The target is the small ribosomal subunit protein bS6 from Dehalococcoidia, possibly a single domain of it.

Target sequence: MAVESVEGLKRTKKTKDKETKAKEDNKQRDFEMVLIIDPEAEGEKFNTILDNVNKLISGLGGEVSGVEQWGKRKLAYPIKGLTEGNYVLTRLKMEPSMNKELEVKLKISEDVIRHLLIKLTD

The first template, a 92-residue minibinder: EEEEERERRLARNLLLAFAIMINEAQEDLENGDFDEDDFDYIEDQFENAIDILAELVAEGDERLRRRFRRLKRMARRLLRALRELIRRRRNQ

Structure prediction before any mutation:
């Protein structure tokens, strides 16, 4: 399956012949995602926000493998007028081709102030 | 103690990821492979990385803060260069 589509030409710096081996090795990869969540979200509201994020990941074919709640932390500078945020580290497995869609969906969320998806390298 | 170690490791991982993002976008600029449709996505990624890293390195190791400031400067420069490329393409 080619660099699958019209998009196949955009990002591949190498060549077309990487397709077959890359597919075998790159179907799902490990990621970490840092979230900054609304500091006013507590208890059930906070759990609902995390649950919605997990559902977004699952809906894109991914799987959450771990969640670490770091709690409220002071921000280095205000973001959207907020001086604090709830930091959450999520570990997940997902196809890299779905990264943009996950990030777009998180960007629309009013409850997730910031997010950063990091591909774990070997 | 263990929390500090985890935070330092996360900051290092995020700095590495940020550097890779910048390098890939820089290569696209240099090779002429940059797709204008990707600019908003790349800008969002850079802004998110900057905002998240700023807190994580604020009370951390001086080396991490220095690396972050360098990467932030590089990212800002690259975003300006990419925006200028887009402007020039639209005027042709």
């Amino acid at each position: 399956m080619a660099v699958e589509s019209v998009e196949g030409l955009k990002r591949t710096k190498k060549t077309k012949d990487k397709e077959t081996k890359a597919k075998e090795d790159n179907k799902q990869r490990d990621f970490e995602m840092v979230l900054i969540i609304d500091p006013e979200a507590e208890g059930e509201k906070f759990n609902t926000i995390l649950d919605n994020v997990n559902k977004l990941i699952s809906g894109l074919g991914g799987e959450v493998s771990g969640v670490e709640q770091w709690g409220k932390r002071k921000l280095a500078y205000p973001i959207k007028g907020l001086t604090e945020g709830n930091y959450v580290l999520t570990r997940l497995k997902m196809e890299p081709s779905m990264n943009k869609e996950l990030e777009v969906k998180l960007k629309i969320s009013e409850d997730v102030i910031r997010h950063l998806l990091i591909k774990l390298t070997d | 103690e263990e929390e500090e170690e985890r935070e330092r490791r996360l900051a290092r991982n995020l700095l590495l990821a940020f550097a890779i993002m910048i390098n890939e976008a820089q290569e696209d600029l240099e090779n002429g492979d940059f797709d204008e449709d990707d600019f908003d996505y790349i800008e969002d990624q850079f802004e998110n990385a900057i905002d998240i890293l700023a807190e994580l390195v604020a009370e951390g190791d001086e080396r991490l803060r220095r690396r972050f400031r360098r990467l932030k400067r590089m990212a800002r420069r690259l975003l300006r260069a990419l925006r200028e490329l887009i402007r020039r393409r639209r005027n042709q």

Everything said here about structure or binding is a model's prediction; none of it has been measured in the lab. Each mutant is compared with the template, meaning the best design so far.

## Mutant 1: I52V

If I52V is tested, it should come out far behind the template, which therefore stays in place. Ile52 sits in the binder's helix 2, resting against Val34, Ile36, Arg114, His115 and Leu116 of the target. Val is also greasy, only slightly smaller. The model finds no reliable placement for this mutant, so its new contacts can't be read, and so small a trim doesn't obviously explain so large a predicted drop.

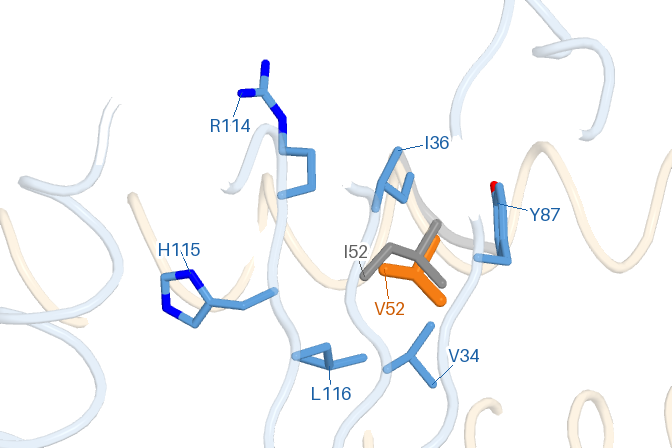
Close-up of I52V laid onto the earlier design's pose, with the old side chain in gray, the new one in orange, and target residues Val34, Ile36, Tyr87, Arg114, His115 and Leu116 in blue. The close-ups each come from a single predicted structure, whose polar contacts are dashed; the text goes by what most predictions agree on, which may be fewer bonds.

## Mutant 2: A25V

Here A25V is predicted to lower binding by a large margin, and the template is kept. Ala25 is in the binder's helix 1 and has no steady contact with the target, so no interface contact accounts for the result. The mutant's pose is again unreliable. One possibility is that the bulkier Val disturbs the binder itself, but the contacts can't confirm it.

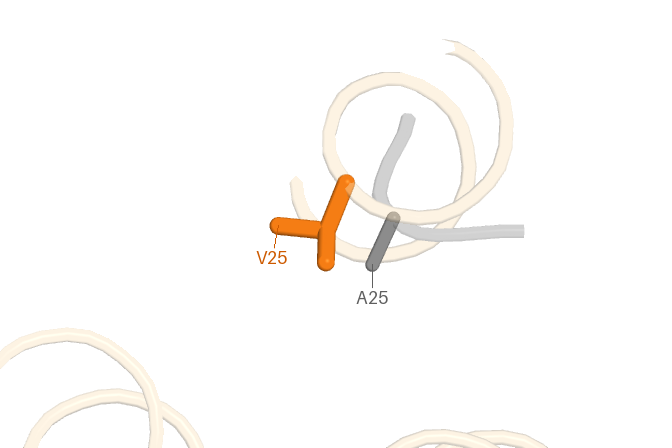
Close-up of A25V, with no target residue close enough to be drawn.

## Mutant 3: E27I + D38R

Relative to the template, E27I + D38R makes the binder a much poorer predicted binder of the target, so neither swap is carried forward. In the template, Glu27 in helix 1 forms a salt bridge with the target's Lys13, and Asp38 in helix 2 forms one with the target's Lys100. Ile carries no charge, and Arg has the same sign as Lys. Losing both attractions probably hurts, though the pair can't say which loss matters more, and the mutant's pose is uncertain.

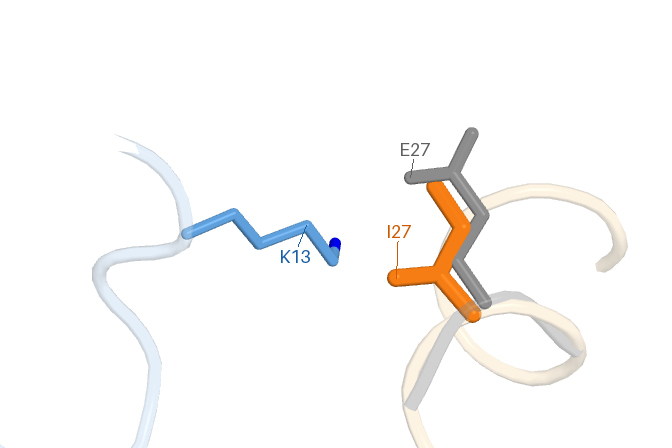
Close-up of E27I laid onto the earlier design's pose, with target residue Lys13.

## Mutant 4: I52S

If I52S is applied to the binder, predicted binding will go down sharply, and the template stands. This is position 52 again, where Ile lies against the target's Val34, Ile36 and Leu116, with Arg114 and His115 alongside. Ser is small and polar, so it likely makes a poor partner for that greasy surface. The model can't place this mutant with confidence either, so the explanation rests on what the Ile was doing.

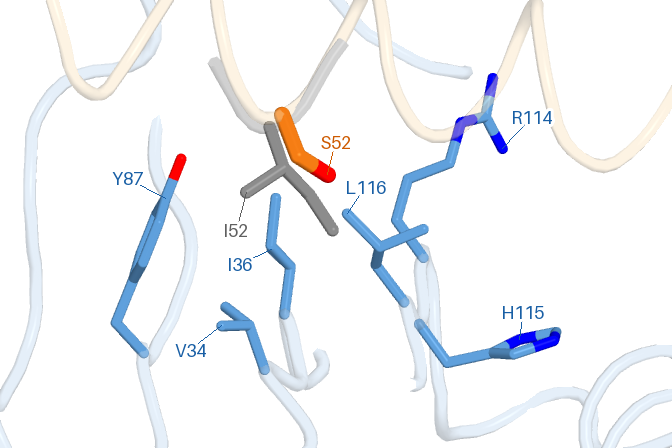
Close-up of I52S laid onto the earlier design's pose, with target residues Val34, Ile36, Tyr87, Arg114, His115 and Leu116.

## Mutant 5: L10R

The verdict on L10R is greatly improved binding, as predicted, and this mutant becomes the new template. Leu10, in helix 1, leans on the target's Val34 and Trp70. Arg10 keeps the contact with Trp70 and adds a salt bridge with the target's Glu68, which plausibly outweighs having the like-charged Arg73 nearby.

The pose shifts too. The binder's Leu14 now meets Trp70, Met21 meets Leu116, and the backbone of Ile52 hydrogen-bonds to Tyr87. In exchange, the binder's Arg6 loses its salt bridge with Glu68, Glu7 loses its contact with Trp70, and Asp44 no longer lies against Lys107. The gain may therefore owe something to the new pose as well as to Arg10.

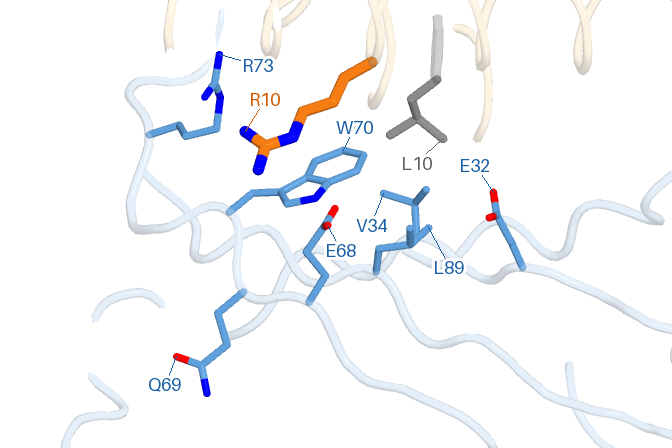
Close-up of L10R, with target residues Glu32, Val34, Glu68, Gln69, Trp70, Arg73 and Leu89.

## Mutant 6: L14E + L56F

If L14E + L56F is tested, it should come out far behind the template, by the model's reckoning, and both swaps are dropped. Leu14 in helix 1 nestles against the target's Val34 and Trp70, while Leu56 in helix 2 touches Arg73 and Tyr87. Glu would put a negative charge against a largely greasy patch, a likely penalty. Phe stays hydrophobic but is bulkier. The two swaps are not separated, and the mutant's pose is unreliable.

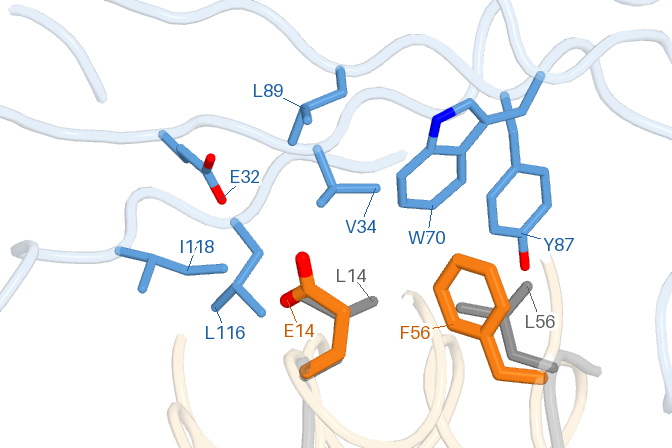
Close-up of L14E + L56F laid onto the earlier design's pose, with target residues Glu32, Val34, Trp70, Tyr87, Leu89, Leu116 and Ile118.

## Mutant 7: A54G + E55R

Here A54G + E55R is predicted to lower binding a great deal, leaving the template as it was. In helix 2, Ala54 touches the target's Tyr77, and Glu55 forms a salt bridge with Arg73 while lying along Lys74. Arg at 55 would face two target residues of its own charge, a likely source of repulsion. Gly at 54 also gives up a small side chain that meets Tyr77. No dependable pose emerges to show how the two losses divide.

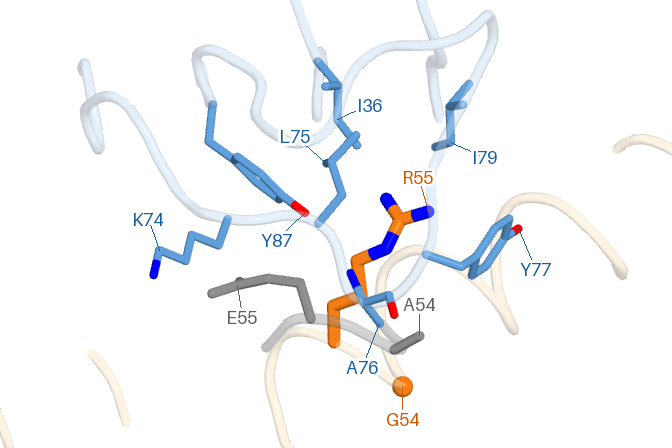
Close-up of A54G + E55R, with target residues Ile36, Lys74, Leu75, Ala76, Tyr77, Ile79 and Tyr87.

## Mutant 8: D38N + D44E

Relative to the template, D38N + D44E makes the binder a far poorer binder in the model's view, and the template remains. Both positions are in helix 2, where Asp38 pairs with the target's Lys100 and Asp44 with its Lys107. Asn is close to Asp in size but has no charge, so the first salt bridge can't form. Glu keeps the charge on a longer side chain, so its effect is harder to guess. The mutant's placement is uncertain, and the blame can't be assigned.

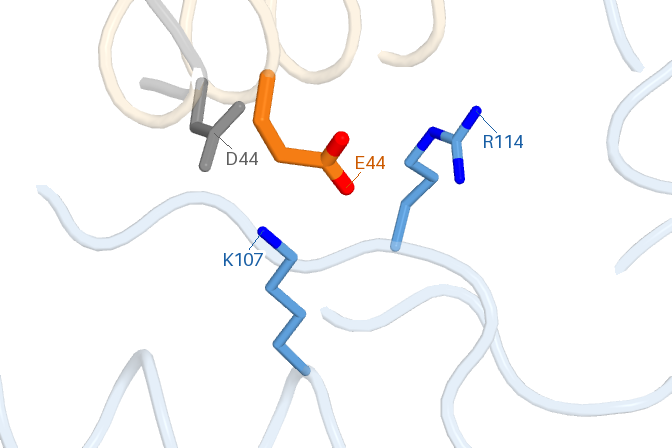
Close-up of D44E, with target residues Lys107 and Arg114.

## Mutant 9: D33V + D38F

If D33V + D38F is applied to the binder, predicted binding will go down by a large amount, and the template is retained. Asp33 lies in the loop between helices 1 and 2 and has no steady target contact. Asp38 is the salt-bridge partner of the target's Lys100, and uncharged Phe can't replace that attraction. This is a reasonable suspect, but not a proven one, because D33V comes along and the pose is not trustworthy.

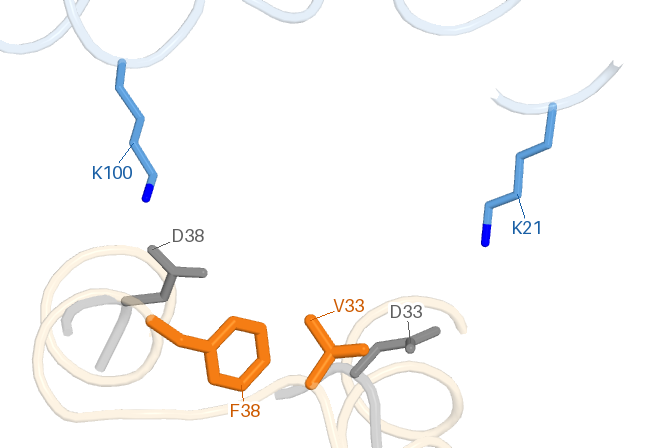
Close-up of D33V + D38F laid onto the earlier design's pose, with target residues Lys21 and Lys100.

## Mutant 10: R10F + I52L

The verdict on R10F + I52L is strongly reduced binding, again as a prediction, so the template keeps Arg10 and Ile52. Arg10 pairs with the target's Glu68 and lies against Trp70. Phe could still suit Trp70, but it can't form the salt bridge. Leu52 has the same size and greasiness as Ile with a different shape, so the lost charge pair looks the likelier cost. With no reliable pose, that remains a guess.

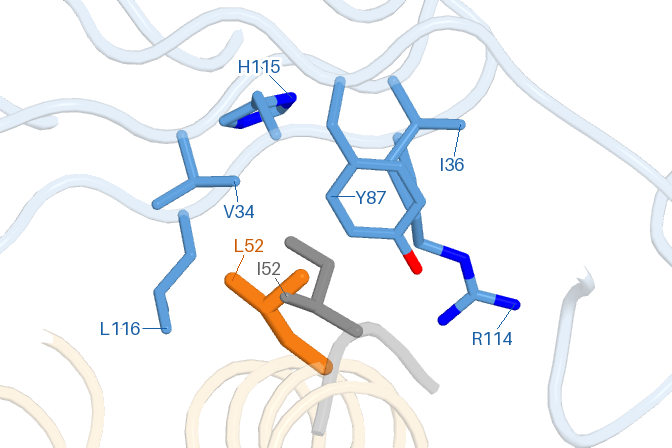
Close-up of I52L, with target residues Val34, Ile36, Tyr87, Arg114, His115 and Leu116.

## Mutant 11: I50L + A54D

If I50L + A54D is tested, it should come out well behind the template, according to the model, and the template carries on. Both residues are in helix 2 near the target's Tyr77: Ile50 only grazes it, while Ala54 sits firmly against it. I50L is a mild change between greasy residues. A54D brings a charge to a contact made by a small nonpolar side chain, which may be the greater disturbance. The mutant's pose is too uncertain to check.

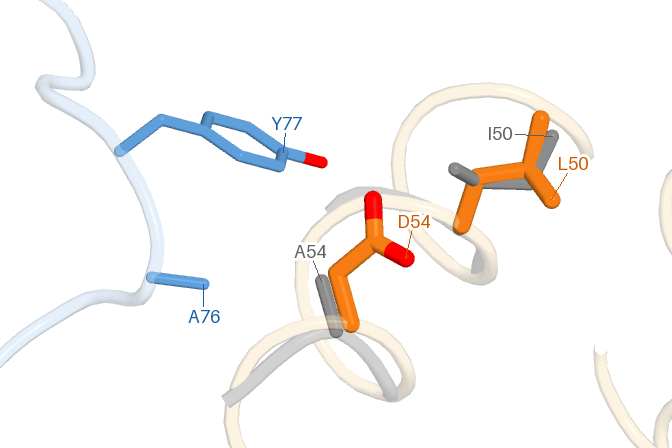
Close-up of I50L + A54D laid onto the earlier design's pose, with target residues Ala76 and Tyr77.

## Mutant 12: R10I + M21F

Here R10I + M21F is predicted to lower binding heavily, and neither swap is kept. Ile at position 10 removes the positive charge that pairs with the target's Glu68. Met21, farther along helix 1, touches the target's Leu116; Phe is also hydrophobic, but larger and more rigid. Loss of the salt bridge is a plausible contributor, yet the swaps are tested together and the model offers no dependable placement.

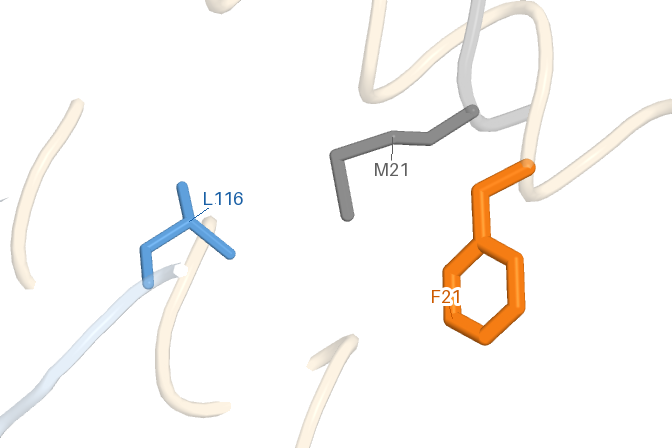
Close-up of M21F, with target residue Leu116.

## Mutant 13: E7A + D51V

Relative to the template, E7A + D51V makes the binder a much poorer binder of the target, so the model predicts, and the template holds. Glu7 in helix 1 forms a salt bridge with the target's Arg73. Asp51 in helix 2 forms another with Arg114, hydrogen-bonds to Tyr77, and lies against Tyr77, Ile79 and Arg114. Ala and Val are both uncharged, so neither salt bridge can survive, a likely reason for the drop. The pose is unreliable, and the two losses can't be weighed separately.

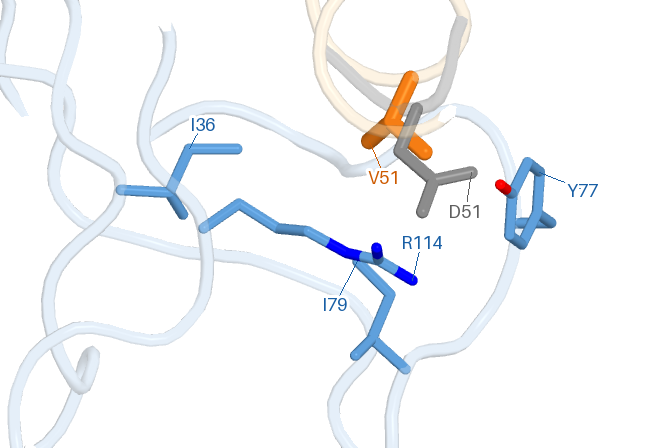
Close-up of D51V, with target residues Ile36, Tyr77, Ile79 and Arg114.

## Mutant 14: I52V + E55G

If I52V + E55G is applied to the binder, predicted binding will go up plainly, and both swaps enter the template. Val52 still lies against the target's Val34, Ile36 and Leu116, and its backbone still hydrogen-bonds to Tyr87, but contact with Arg114 and His115 is gone. Gly55 loses the salt bridge with Arg73 and the contact with Lys74, gaining a backbone hydrogen bond to Arg73. The binder's Met21 also lets go of Leu116.

On balance the contacts thin out, so they don't explain the gain. I52V fared badly alone, but in a template that still had Leu10, so the credit can't be assigned to either swap here.

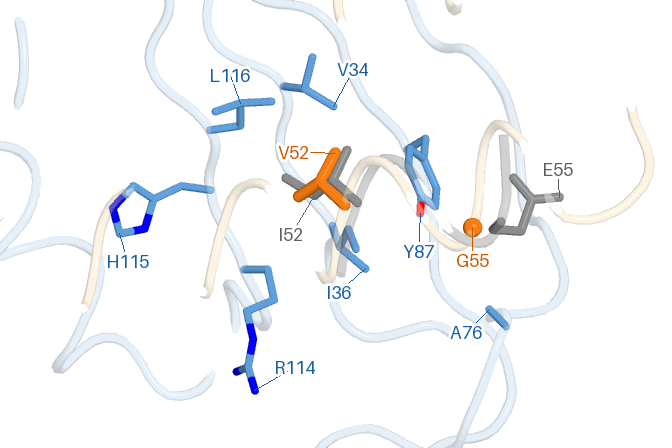
Close-up of I52V + E55G, with target residues Val34, Ile36, Ala76, Tyr87, Arg114, His115 and Leu116.

## Mutant 15: N13Y + Q45R

The verdict on N13Y + Q45R is plainly improved binding, by prediction, and the mutant becomes the template. Asn13 in helix 1 has no steady target contact; Tyr13 hydrogen-bonds to the target's Glu32 and rests against Ile118. Gln45 in helix 2 has only slight contact with Glu103; Arg45 forms a salt bridge with it and hydrogen-bonds to the backbone of Leu117.

The binder's Met21 regains Leu116, while Leu14 gives up Ile118. Both swaps add contacts that suit their surroundings, which probably helps, though their shares are unknown.

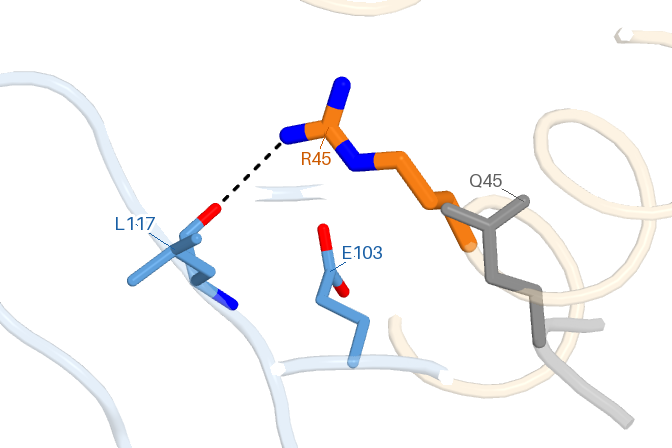
Close-up of Q45R, with target residues Glu103 and Leu117.

## Mutant 16: D28E + D61M

If D28E + D61M is tested, it should come out far behind the template, as modelled, and the template is unchanged. Asp28 is in helix 1 and Asp61 in a loop. Neither has a steady target contact before or after the swap, so the interface offers no explanation. D28E keeps the negative charge and D61M removes one, but nothing here shows which change matters.

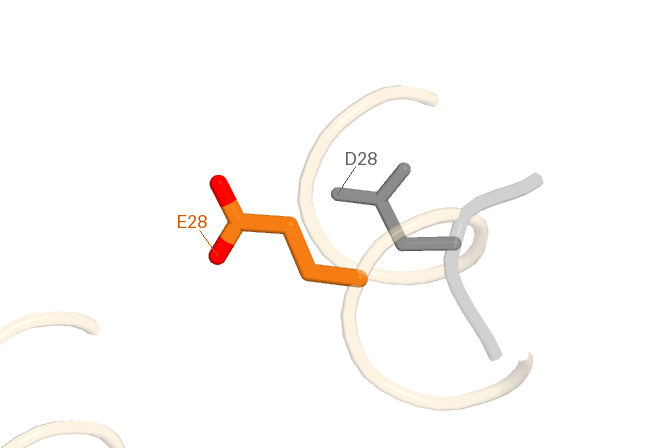
Close-up of D28E, with no target residue close enough to be drawn.

## Mutant 17: D51N + R89E

Here D51N + R89E is predicted to lower binding by a wide margin, and the template keeps Asp51 and Arg89. Asn51 still touches the target's Ile79 and Arg114, but it loses the salt bridge with Arg114 and both the hydrogen bond and the contact with Tyr77. The binder's Ala54 loses Tyr77 as well. The missing charge at 51 is a likely factor. R89E, in helix 3, reverses a charge away from the target, and its share is unknown.

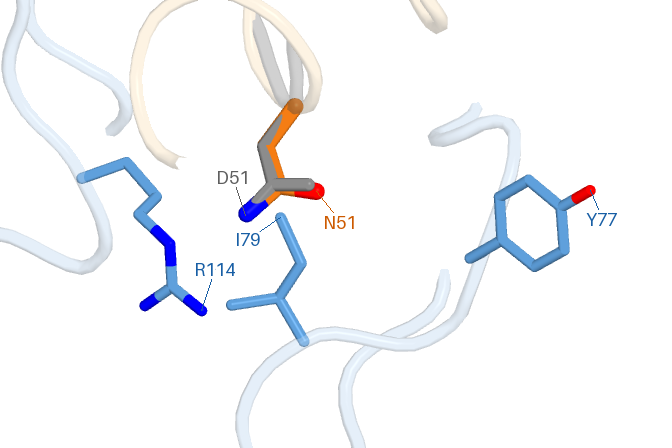
Close-up of D51N, with target residues Tyr77, Ile79 and Arg114.

## Mutant 18: Y13H + D51I

Relative to the template, Y13H + D51I makes the binder a poorer predicted binder of the target, by a plain margin, so the template stays. His13 keeps the hydrogen bond to the target's Glu32 but loses Ile118. Ile51 still touches Tyr77, Ile79 and Arg114, and its backbone gains a hydrogen bond to Tyr87, but the side chain's salt bridge with Arg114 and hydrogen bond to Tyr77 are gone.

Elsewhere, the binder's Asn48 gains a hydrogen bond to Arg114, and Ala54 loses Tyr77. The lost polar pairing at 51 probably outweighs the gains, with the smaller contact at 13 perhaps adding to the cost.

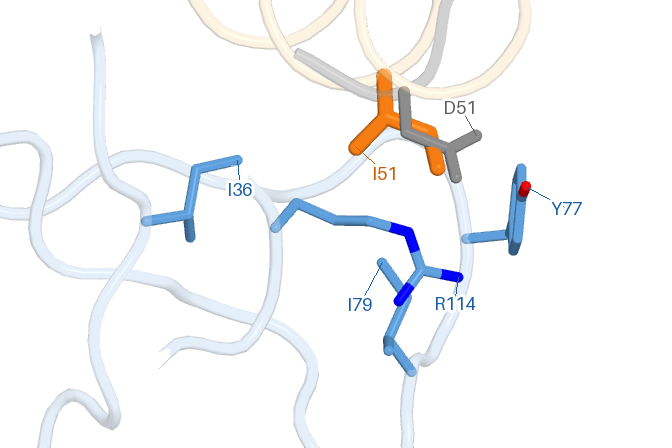
Close-up of D51I, with target residues Tyr77, Ile79 and Arg114.

## The final design

The best design overall is the template from mutant 15, carrying L10R, N13Y, Q45R, I52V and E55G. It is predicted to bind far better than the starting design.

Final sequence: EEEEERERRRARYLLLAFAIMINEAQEDLENGDFDEDDFDYIEDRFENAIDVLAGLVAEGDERLRRRFRRLKRMARRLLRALRELIRRRRNQ

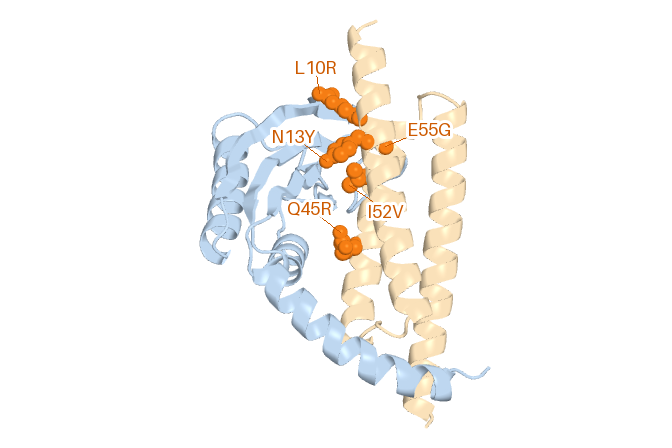
The whole final complex, with the target in pale blue, the binder in pale orange, and the side chains that differ from the start shown as orange spheres.

## What this target wants from a binder

The predictions favor two binder helices that combine a greasy center with well-matched charges. In the center, Leu14, Ala17, Met21, Ala49 and Val52 meet target residues such as Val34, Trp70, Leu116 and Ile118. Position 52 needs a hydrophobic side chain: Ser fares badly on its own, while Val fails in one template and succeeds in another alongside E55G. Its value therefore depends on its surroundings.

Around that center, charge matters. Arg10 suits Glu68 and Trp70, and L10R is the one gain that comes from a single swap. Phe and Ile at 10 both do badly, though always with a second swap. Arg45 suits Glu103, and Tyr13 suits Glu32 and Ile118, but those two arrive together.

Acidic side chains suit the target's basic residues: Glu7 for Arg73, Asp38 for Lys100, Asp44 for Lys107 and Asp51 for Arg114. Every mutant that replaces Asp38 or Asp51 is predicted to do worse, although each also carries another swap. Position 55 is less clear: Gly is accepted alongside I52V, while Arg fails alongside A54G.

The predictions advise against putting polar or charged groups into the greasy center, placing positive charge beside the target's Lys and Arg residues, or giving up a salt bridge without good reason. They also caution against treating positions away from the target as free to change: A25V alone is predicted to be very costly, with no contact to explain it.